Sequence changes in a nanobody designed against ClpS

The target is the bacterial ATP-dependent Clp protease adapter protein ClpS.

Target sequence: MSKQNLEEIIQTGIADTELSTEISTAIKRPRKYKVLLLNDDYTPMDFVVEVLKHFFHLNEEVAIQVMLQVHFQGKGVCGVFTRDIAETKVALVNEYARMNQHPLLSSMEPE

Starting nanobody, numbered sequentially rather than by an antibody scheme: QVQLQESGGGLVQPGGSLRLSCAASGFIIRNSMMSWVRQAPGEGREWVSVIMAGSDSTYYVDSVKGRFTIARDNVKNTLYLLMDSLKSDDTAVYYCAKDDDSDDMGYWKYWGQGTQVTVSS

Here is the predicted structure of the unmutated complex.
Amino acid sequence: MSKQNLEEIIQTGIADTELSTEISTAIKRPRKYKVLLLNDDYTPMDFVVEVLKHFFHLNEEVAIQVMLQVHFQGKGVCGVFTRDIAETKVALVNEYARMNQHPLLSSMEPE
Amino acid sequence: QVQLQESGGGLVQPGGSLRLSCAASGFIIRNSMMSWVRQAPGEGREWVSVIMAGSDSTYYVDSVKGRFTIARDNVKNTLYLLMDSLKSDDTAVYYCAKDDDSDDMGYWKYWGQGTQVTVSS
Repeated sequence: MSKQNLEEIIQTGIADTELSTEISTAIKRPRKYKVLLLNDDYTPMDFVVEVLKHFFHLNEEVAIQVMLQVHFQGKGVCGVFTRDIAETKVALVNEYARMNQHPLLSSMEPE
Repeated sequence: QVQLQESGGGLVQPGGSLRLSCAASGFIIRNSMMSWVRQAPGEGREWVSVIMAGSDSTYYVDSVKGRFTIARDNVKNTLYLLMDSLKSDDTAVYYCAKDDDSDDMGYWKYWGQGTQVTVSS
């Protein structure tokens, strides 16, 4: 802990305590969300693998494993993110799938 | 037409080994993506291993890596799952499945009837 002069300590001490409490409350681990891919009968397997590699930065082996999970189990977890990032990933994937005329659907759910 | 017949299941002690076989007919096994899928009591289906068409690229769910090996014998048109170091969590019905060769995410169209693997002391 760095020490401060008396005036600074009084002003920043009270503000630091309240600010630290608010910052700690705001920084306390925000709820994380799983981003999912949902299976369908028409999307090419190679497209699903491409999505996983490009948007979730999975290597090819892991991307194929997640694709297989989607295929066999109906859904697969692509990653876990804070809410804002998860929403962005879902939106980007769904937009990309639509632009390529595939019914692939991404969604999110709390961890 | 396409038929898959699993065999080789049974009761085995923890740490034991089994070899599952899946005799295939109606297609050339080398030309299809093939898989092993298992279903434990009260659970959904879990893919176990996949071998890709043409090449010998293989994939495994993490829980079986290093213990299970998928292989095919193109002369006998038979798929194998070699299971070593079996654990009680491996207890399940094991199914052989063939892809429909469409390269889409459609469900795996052809399944065998399954073979029971039970790992208990």

All structures and mutation effects here are computed predictions, not measurements.

1. Changing S to K at nanobody position 35, in CDR1, makes simulated binding far less favorable than for the starting design, our reference. S35 only grazes target F72, and with lysine the model finds no reliable pose. A long, charged side chain probably has no room beside that ring.

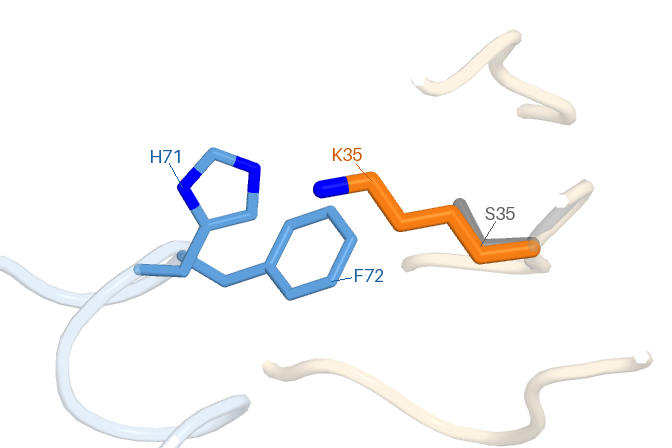
S to K at position 35, overlaid on the reference pose near target H71 and F72, with the old side chain gray, the new one orange and target residues blue. Each close-up shows one of several predicted models, with close polar atoms joined by dashes; a bond that most other predictions lack is treated as absent in the text.

2. For V to I at position 50, in CDR2, the model expects binding to fall sharply. V50 rests against target L68 and F72, whereas the mutant cannot be placed with confidence. Isoleucine is also hydrophobic and just one carbon larger, which suggests a very tight fit here.

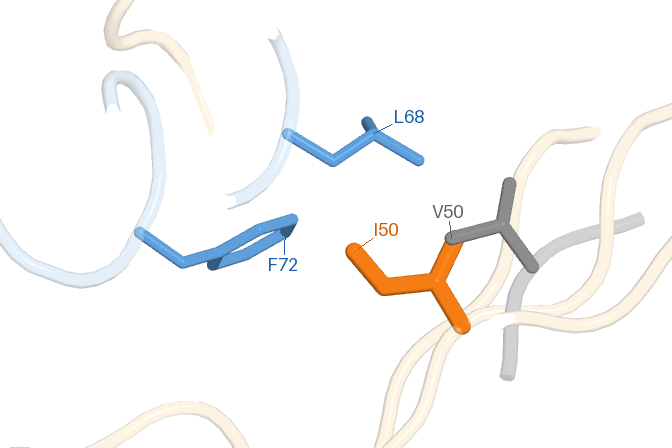
V to I at position 50, with target L68 and F72.

3. With D to R at position 104, in CDR3, predicted binding is far stronger than for the reference. Aspartate lies against target Y42; arginine keeps that contact and adds a hydrogen bond to the Y42 backbone. Its positive charge may also suit the nearby target D40 and D41. Elsewhere, nanobody W47 gains a backbone hydrogen bond to target Q73, while nanobody M105 loses its own to target H71. This mutant becomes the reference.

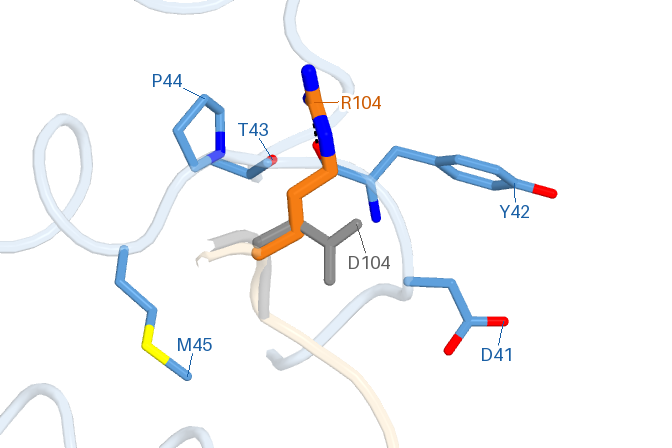
D to R at position 104, with target D41 through M45.

4. Combining S to E at position 35, Y to H at position 59 and W to L at position 108 gives much less favorable binding in simulation. In the reference, S35 and CDR3's W108 touch target F72, and CDR2's Y59 lies along target E61, I64 and L68. The mutant has no dependable pose, so the mutations' effects cannot be separated.

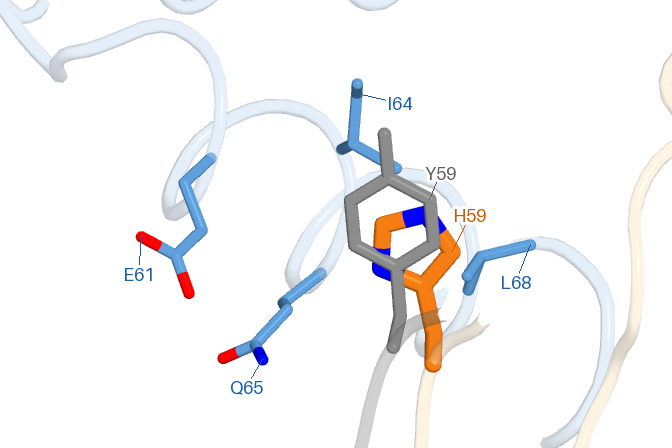
Y to H at position 59, with target E61, I64, Q65 and L68.

5. For S to D at position 35, Y to F at position 59 and G to S at position 106, binding is expected to drop steeply. The old residues respectively touch target F72, cover the helix around target I64, and hydrogen-bond through the backbone to target H71. No convincing complex emerges. Charge beside F72 or crowding at CDR3 position 106 could be responsible.

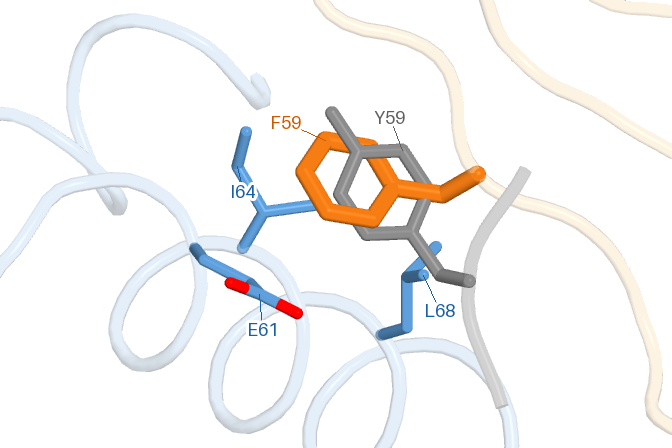
Y to F at position 59, with target E61, I64 and L68.

6. With M to R at position 105, in CDR3, predicted binding is far weaker. M105 sits in a largely hydrophobic pocket formed by target T43, M45, V48, M67, V70 and H71, with its backbone bonded to that of T43. The mutant has no trustworthy pose, plausibly because burying a charge there is costly.

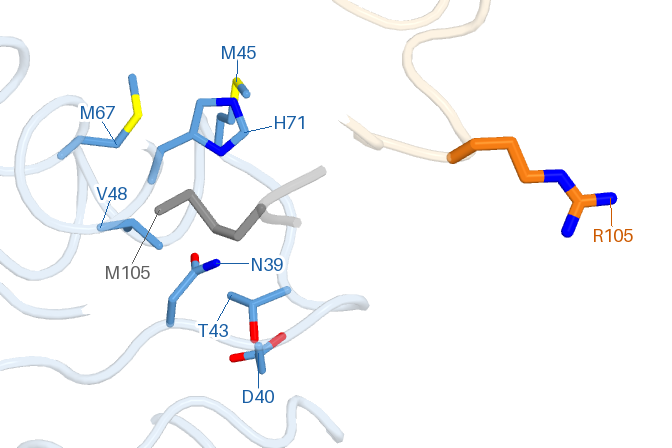
M to R at position 105, overlaid on the reference pose among target T43, M45, V48, M67 and H71.

7. Pairing S to E at position 35 with V to L at position 50 makes simulated binding much less favorable. Both old residues touch target F72, and V50 also meets target L68. The mutant's placement is uncertain, but the result fits the idea that this patch tolerates little extra bulk.

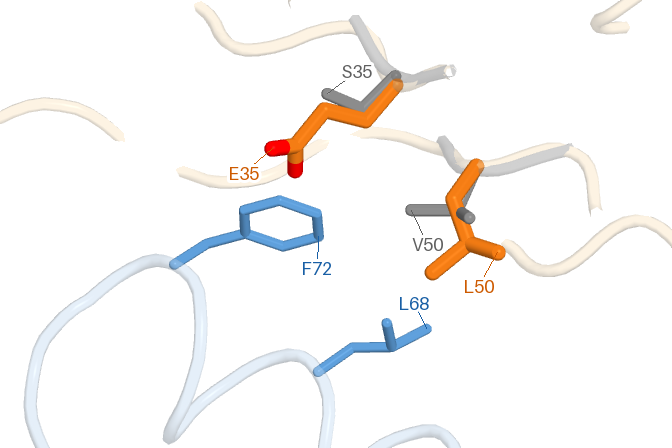
S to E at position 35 and V to L at position 50, overlaid on the reference pose near target L68 and F72.

8. For D to V at position 103, R to N at position 104 and M to W at position 105, the model expects a large fall in binding. This CDR3 stretch normally hydrogen-bonds to the target backbone at Y42, T43 and M45, but the mutant yields no reliable complex. Tryptophan may overfill the pocket, though losing the arginine could also matter.

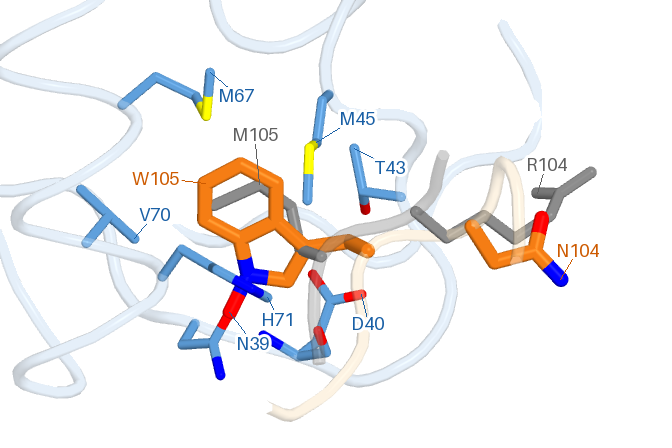
M to W at position 105 and R to N at position 104, with target T43, M45, M67, V70 and H71.

9. With R to Y at position 104 and W to L at position 108, predicted binding is weaker. Tyrosine touches target Y42 and P44 but lacks arginine's hydrogen bond to the Y42 backbone. Leucine, like tryptophan, reaches target F72. A salt bridge from nanobody K65 to target E61 also disappears, so lost polar contacts may explain the decline.

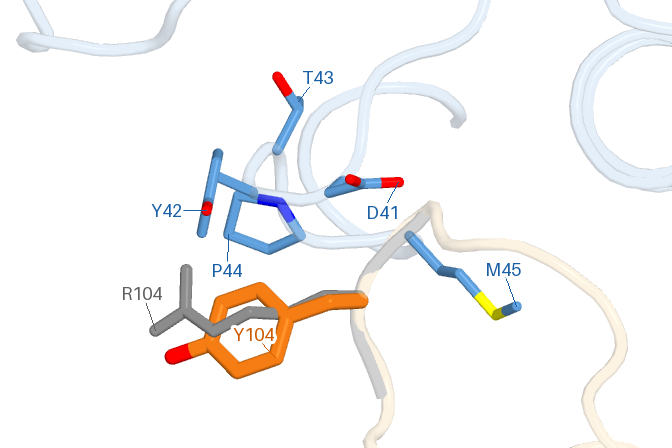
R to Y at position 104, with target D41 through M45.

10. Together, Y to R at position 59, G to L at position 106 and Y to N at position 107 make simulated binding less favorable. R59 stays against target I64 and L68 and forms a salt bridge with target E61, but nanobody K65 loses its own. L106 touches target D41 and gives up glycine's backbone bond to target H71, while residue 107 moves from D41 to bond with the H71 backbone. Nanobody M33 and V50 also leave target M45 and L68, respectively. The new contacts apparently do not repay these losses.

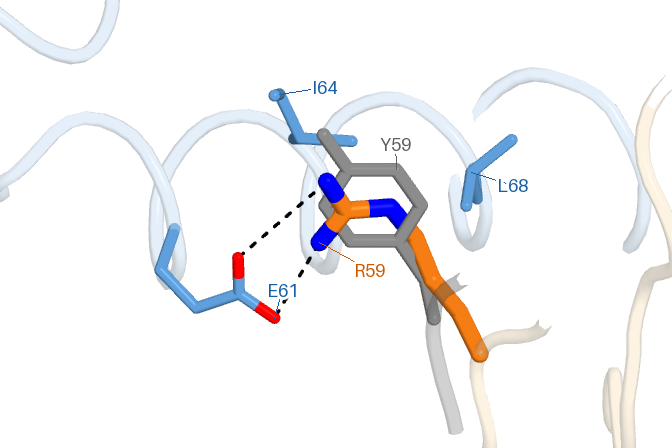
Y to R at position 59, with target E61, I64 and L68.

11. For M to N at position 105, binding is expected to fall sharply. Methionine fills the pocket around target V48, M67 and V70, whereas the asparagine mutant cannot be positioned reliably. Since a short, neutral polar residue also fares poorly, as arginine does, the pocket probably needs a hydrophobic occupant.

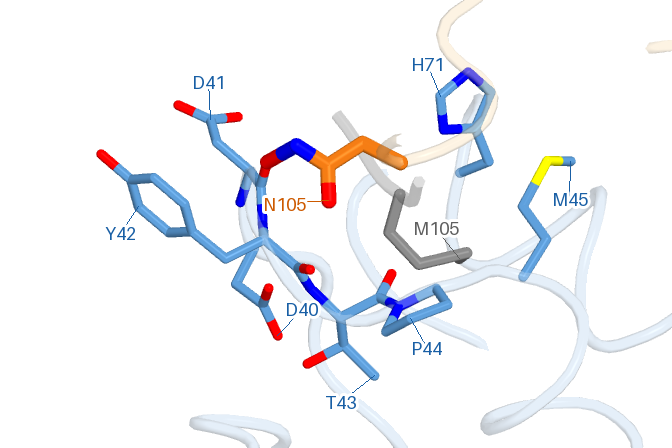
M to N at position 105, with target D40 through M45 and H71.

12. With W to P at position 108, predicted binding is stronger. Tryptophan touches target F72, while proline meets both H71 and F72. Nanobody M33 gains contact with F72, and nanobody D99 with H71, to which the nanobody M105 backbone bonds again. The compact, rigid proline may help CDR3 settle against the end of this target helix. The mutant becomes the reference.

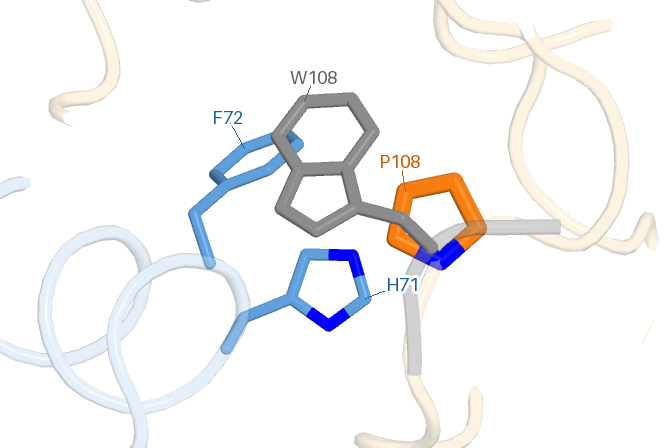
W to P at position 108, with target H71 and F72.

13. Changing Y to N at position 59 and Y to D at position 107 makes simulated binding far less favorable. N59 hydrogen-bonds to target Q65 but abandons tyrosine's contacts with target E61, I64 and L68. Y107 lies against target F72 in this reference, whereas D107 merely brushes target D41. Nanobody M33, W47 and D99 lose contacts too. Reduced hydrophobic cover and repulsion between acids are both plausible causes.

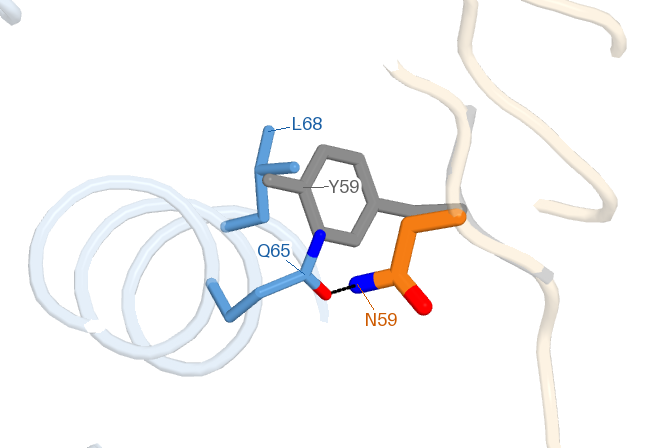
Y to N at position 59, with the reference overlaid on the mutant's pose near target Q65 and L68.

14. For M to F at position 105, G to F at position 106 and P to L at position 108, the model expects binding to drop steeply. In the reference, M105 fills the pocket, the G106 backbone bonds to target D40 and H71, and P108 touches target H71 and F72. The mutant has no credible pose, perhaps because this closely fitted loop cannot take the added bulk.

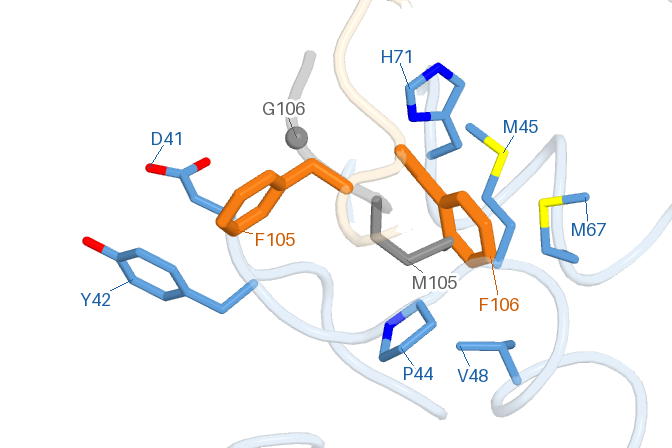
M to F at position 105 and G to F at position 106, overlaid on the reference pose near target D41, Y42, M45, V48, M67 and H71.

15. With D to Y at position 99, in CDR3, predicted binding is far weaker. Like aspartate, tyrosine touches and hydrogen-bonds to target H71, and it also reaches target M45 and F72. However, nanobody M33, S35 and V37 all lose contact with F72, suggesting that the large ring pries its neighbors off the target.

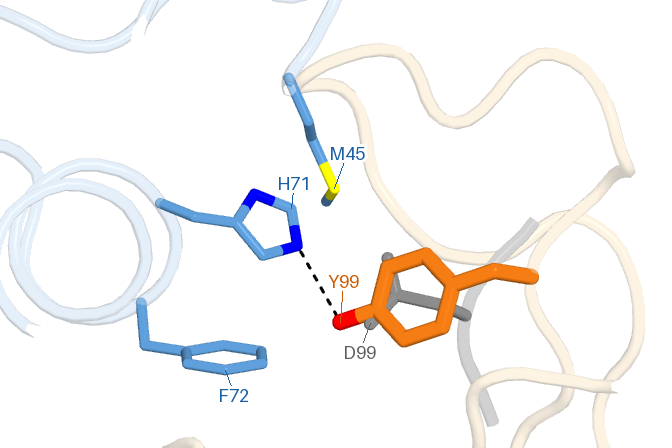
D to Y at position 99, with target M45, H71 and F72.

16. Changing Y to F at position 59 leaves simulated binding about as favorable as for the reference. Phenylalanine keeps the contacts with target I64 and L68 and loses that with target E61, so the ring seems to matter more than the hydroxyl. This points toward the other mutations as the trouble in mutant 5. The reference keeps Y59.

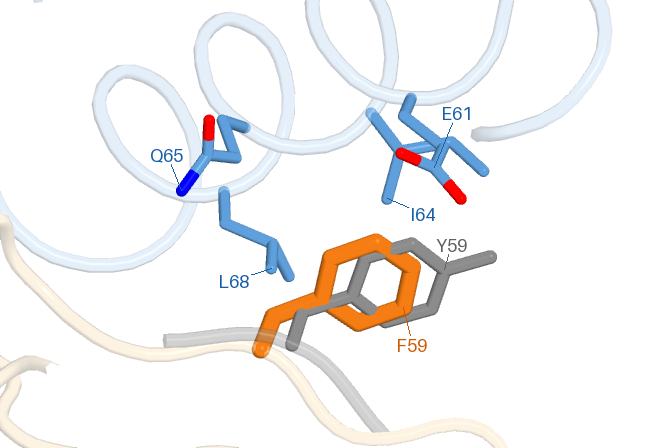
Y to F at position 59, with target E61, I64, Q65 and L68.

17. For I to T at position 28, D to E at position 99 and Y to G at position 107, the model expects binding to rise. Position 28, in CDR1, makes no lasting target contact either way. E99 keeps the hydrogen bond to target H71 and extends to target M45. G107 trades tyrosine's contact with target F72 for backbone hydrogen bonding to H71, perhaps because glycine allows a closer approach. Nanobody W47 also gains a hydrogen bond to target Q69, though nanobody M105 loses some backbone bonding. No mutation can be credited alone, and all three enter the reference.

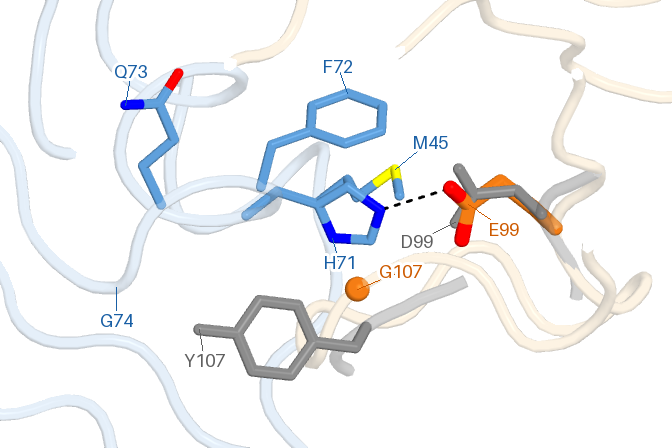
D to E at position 99 and Y to G at position 107, with target M45 and H71 through G74.

18. With E to D at position 99 and D to F at position 103, predicted binding is stronger. The restored D99 hydrogen-bonds to target H71 without glutamate's packing against target M45 and H71. F103 makes the same backbone bond to M45 as aspartate, and nanobody R104 gains contact with target T43. These contacts do not clearly explain the gain. Both mutations pass into the reference.

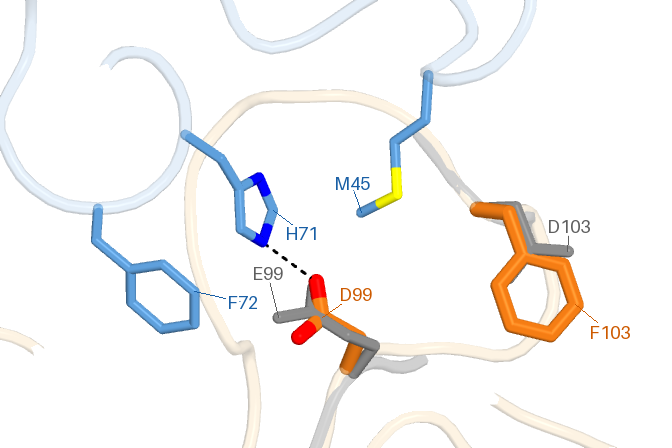
E to D at position 99 and D to F at position 103, with target M45, H71 and F72.

19. Combining D to R at position 99 with G to S at position 106 makes simulated binding far less favorable. Arginine lies against target M45 and loses aspartate's hydrogen bond to target H71. Serine touches target D41 and keeps the backbone bond to H71, but not glycine's bonds to target N39 and D40. Either mutation could be upsetting the hydrogen bonding around the pocket.

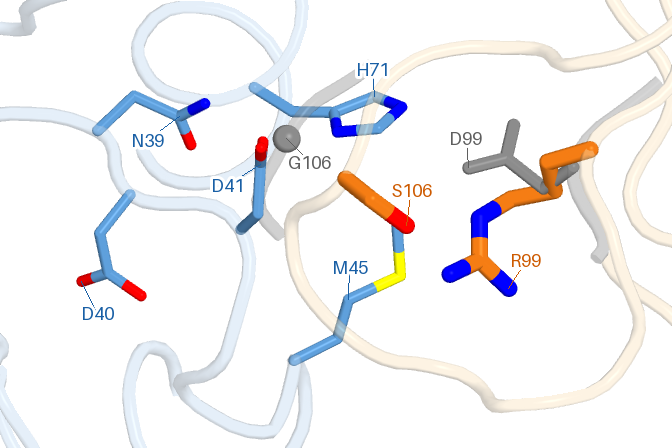
G to S at position 106 and D to R at position 99, with target N39, D40, D41, M45 and H71.

The best design overall is mutant 18, which has a confidently modelled interface and is predicted to bind far more strongly than the start. It carries I to T at position 28, D to F at position 103, D to R at position 104, Y to G at position 107 and W to P at position 108.

Final sequence: QVQLQESGGGLVQPGGSLRLSCAASGFTIRNSMMSWVRQAPGEGREWVSVIMAGSDSTYYVDSVKGRFTIARDNVKNTLYLLMDSLKSDDTAVYYCAKDDDSFRMGGPKYWGQGTQVTVSS

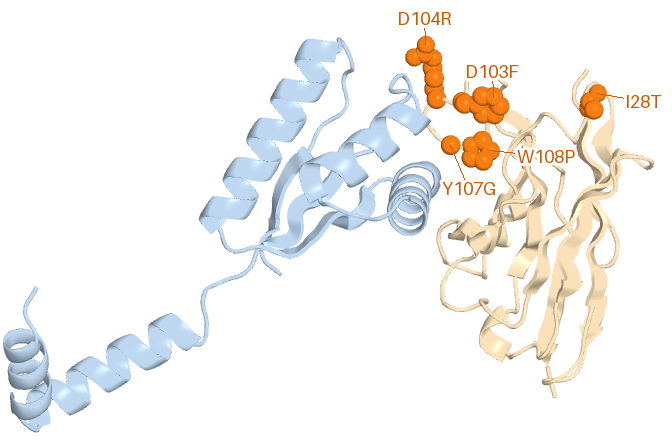
The whole final complex, with ClpS pale blue, the nanobody pale orange and side chains that differ from the start as orange spheres.

Against ClpS, the predictions favor a CDR3 that places methionine at position 105 in the hydrophobic pocket and hydrogen-bonds around its rim, largely through the backbone. They favor arginine at 104 beside target Y42, proline at 108 against target F72, and an acid at 99 bonded to target H71. Glycines at 106 and 107 and phenylalanine at 103 belong to the preferred loop, although no mutant isolates their effects.

Along the target helix bearing I64, L68 and F72, the predictions favor a snug, mostly hydrophobic nanobody face: M33, V37 and W47, with a small serine at 35, valine at 50 and tyrosine or phenylalanine at 59. They argue against polar or charged residues at 105, large or charged ones at 35, anything bigger than valine at 50, and bulky side chains at 99 or, less certainly, 106.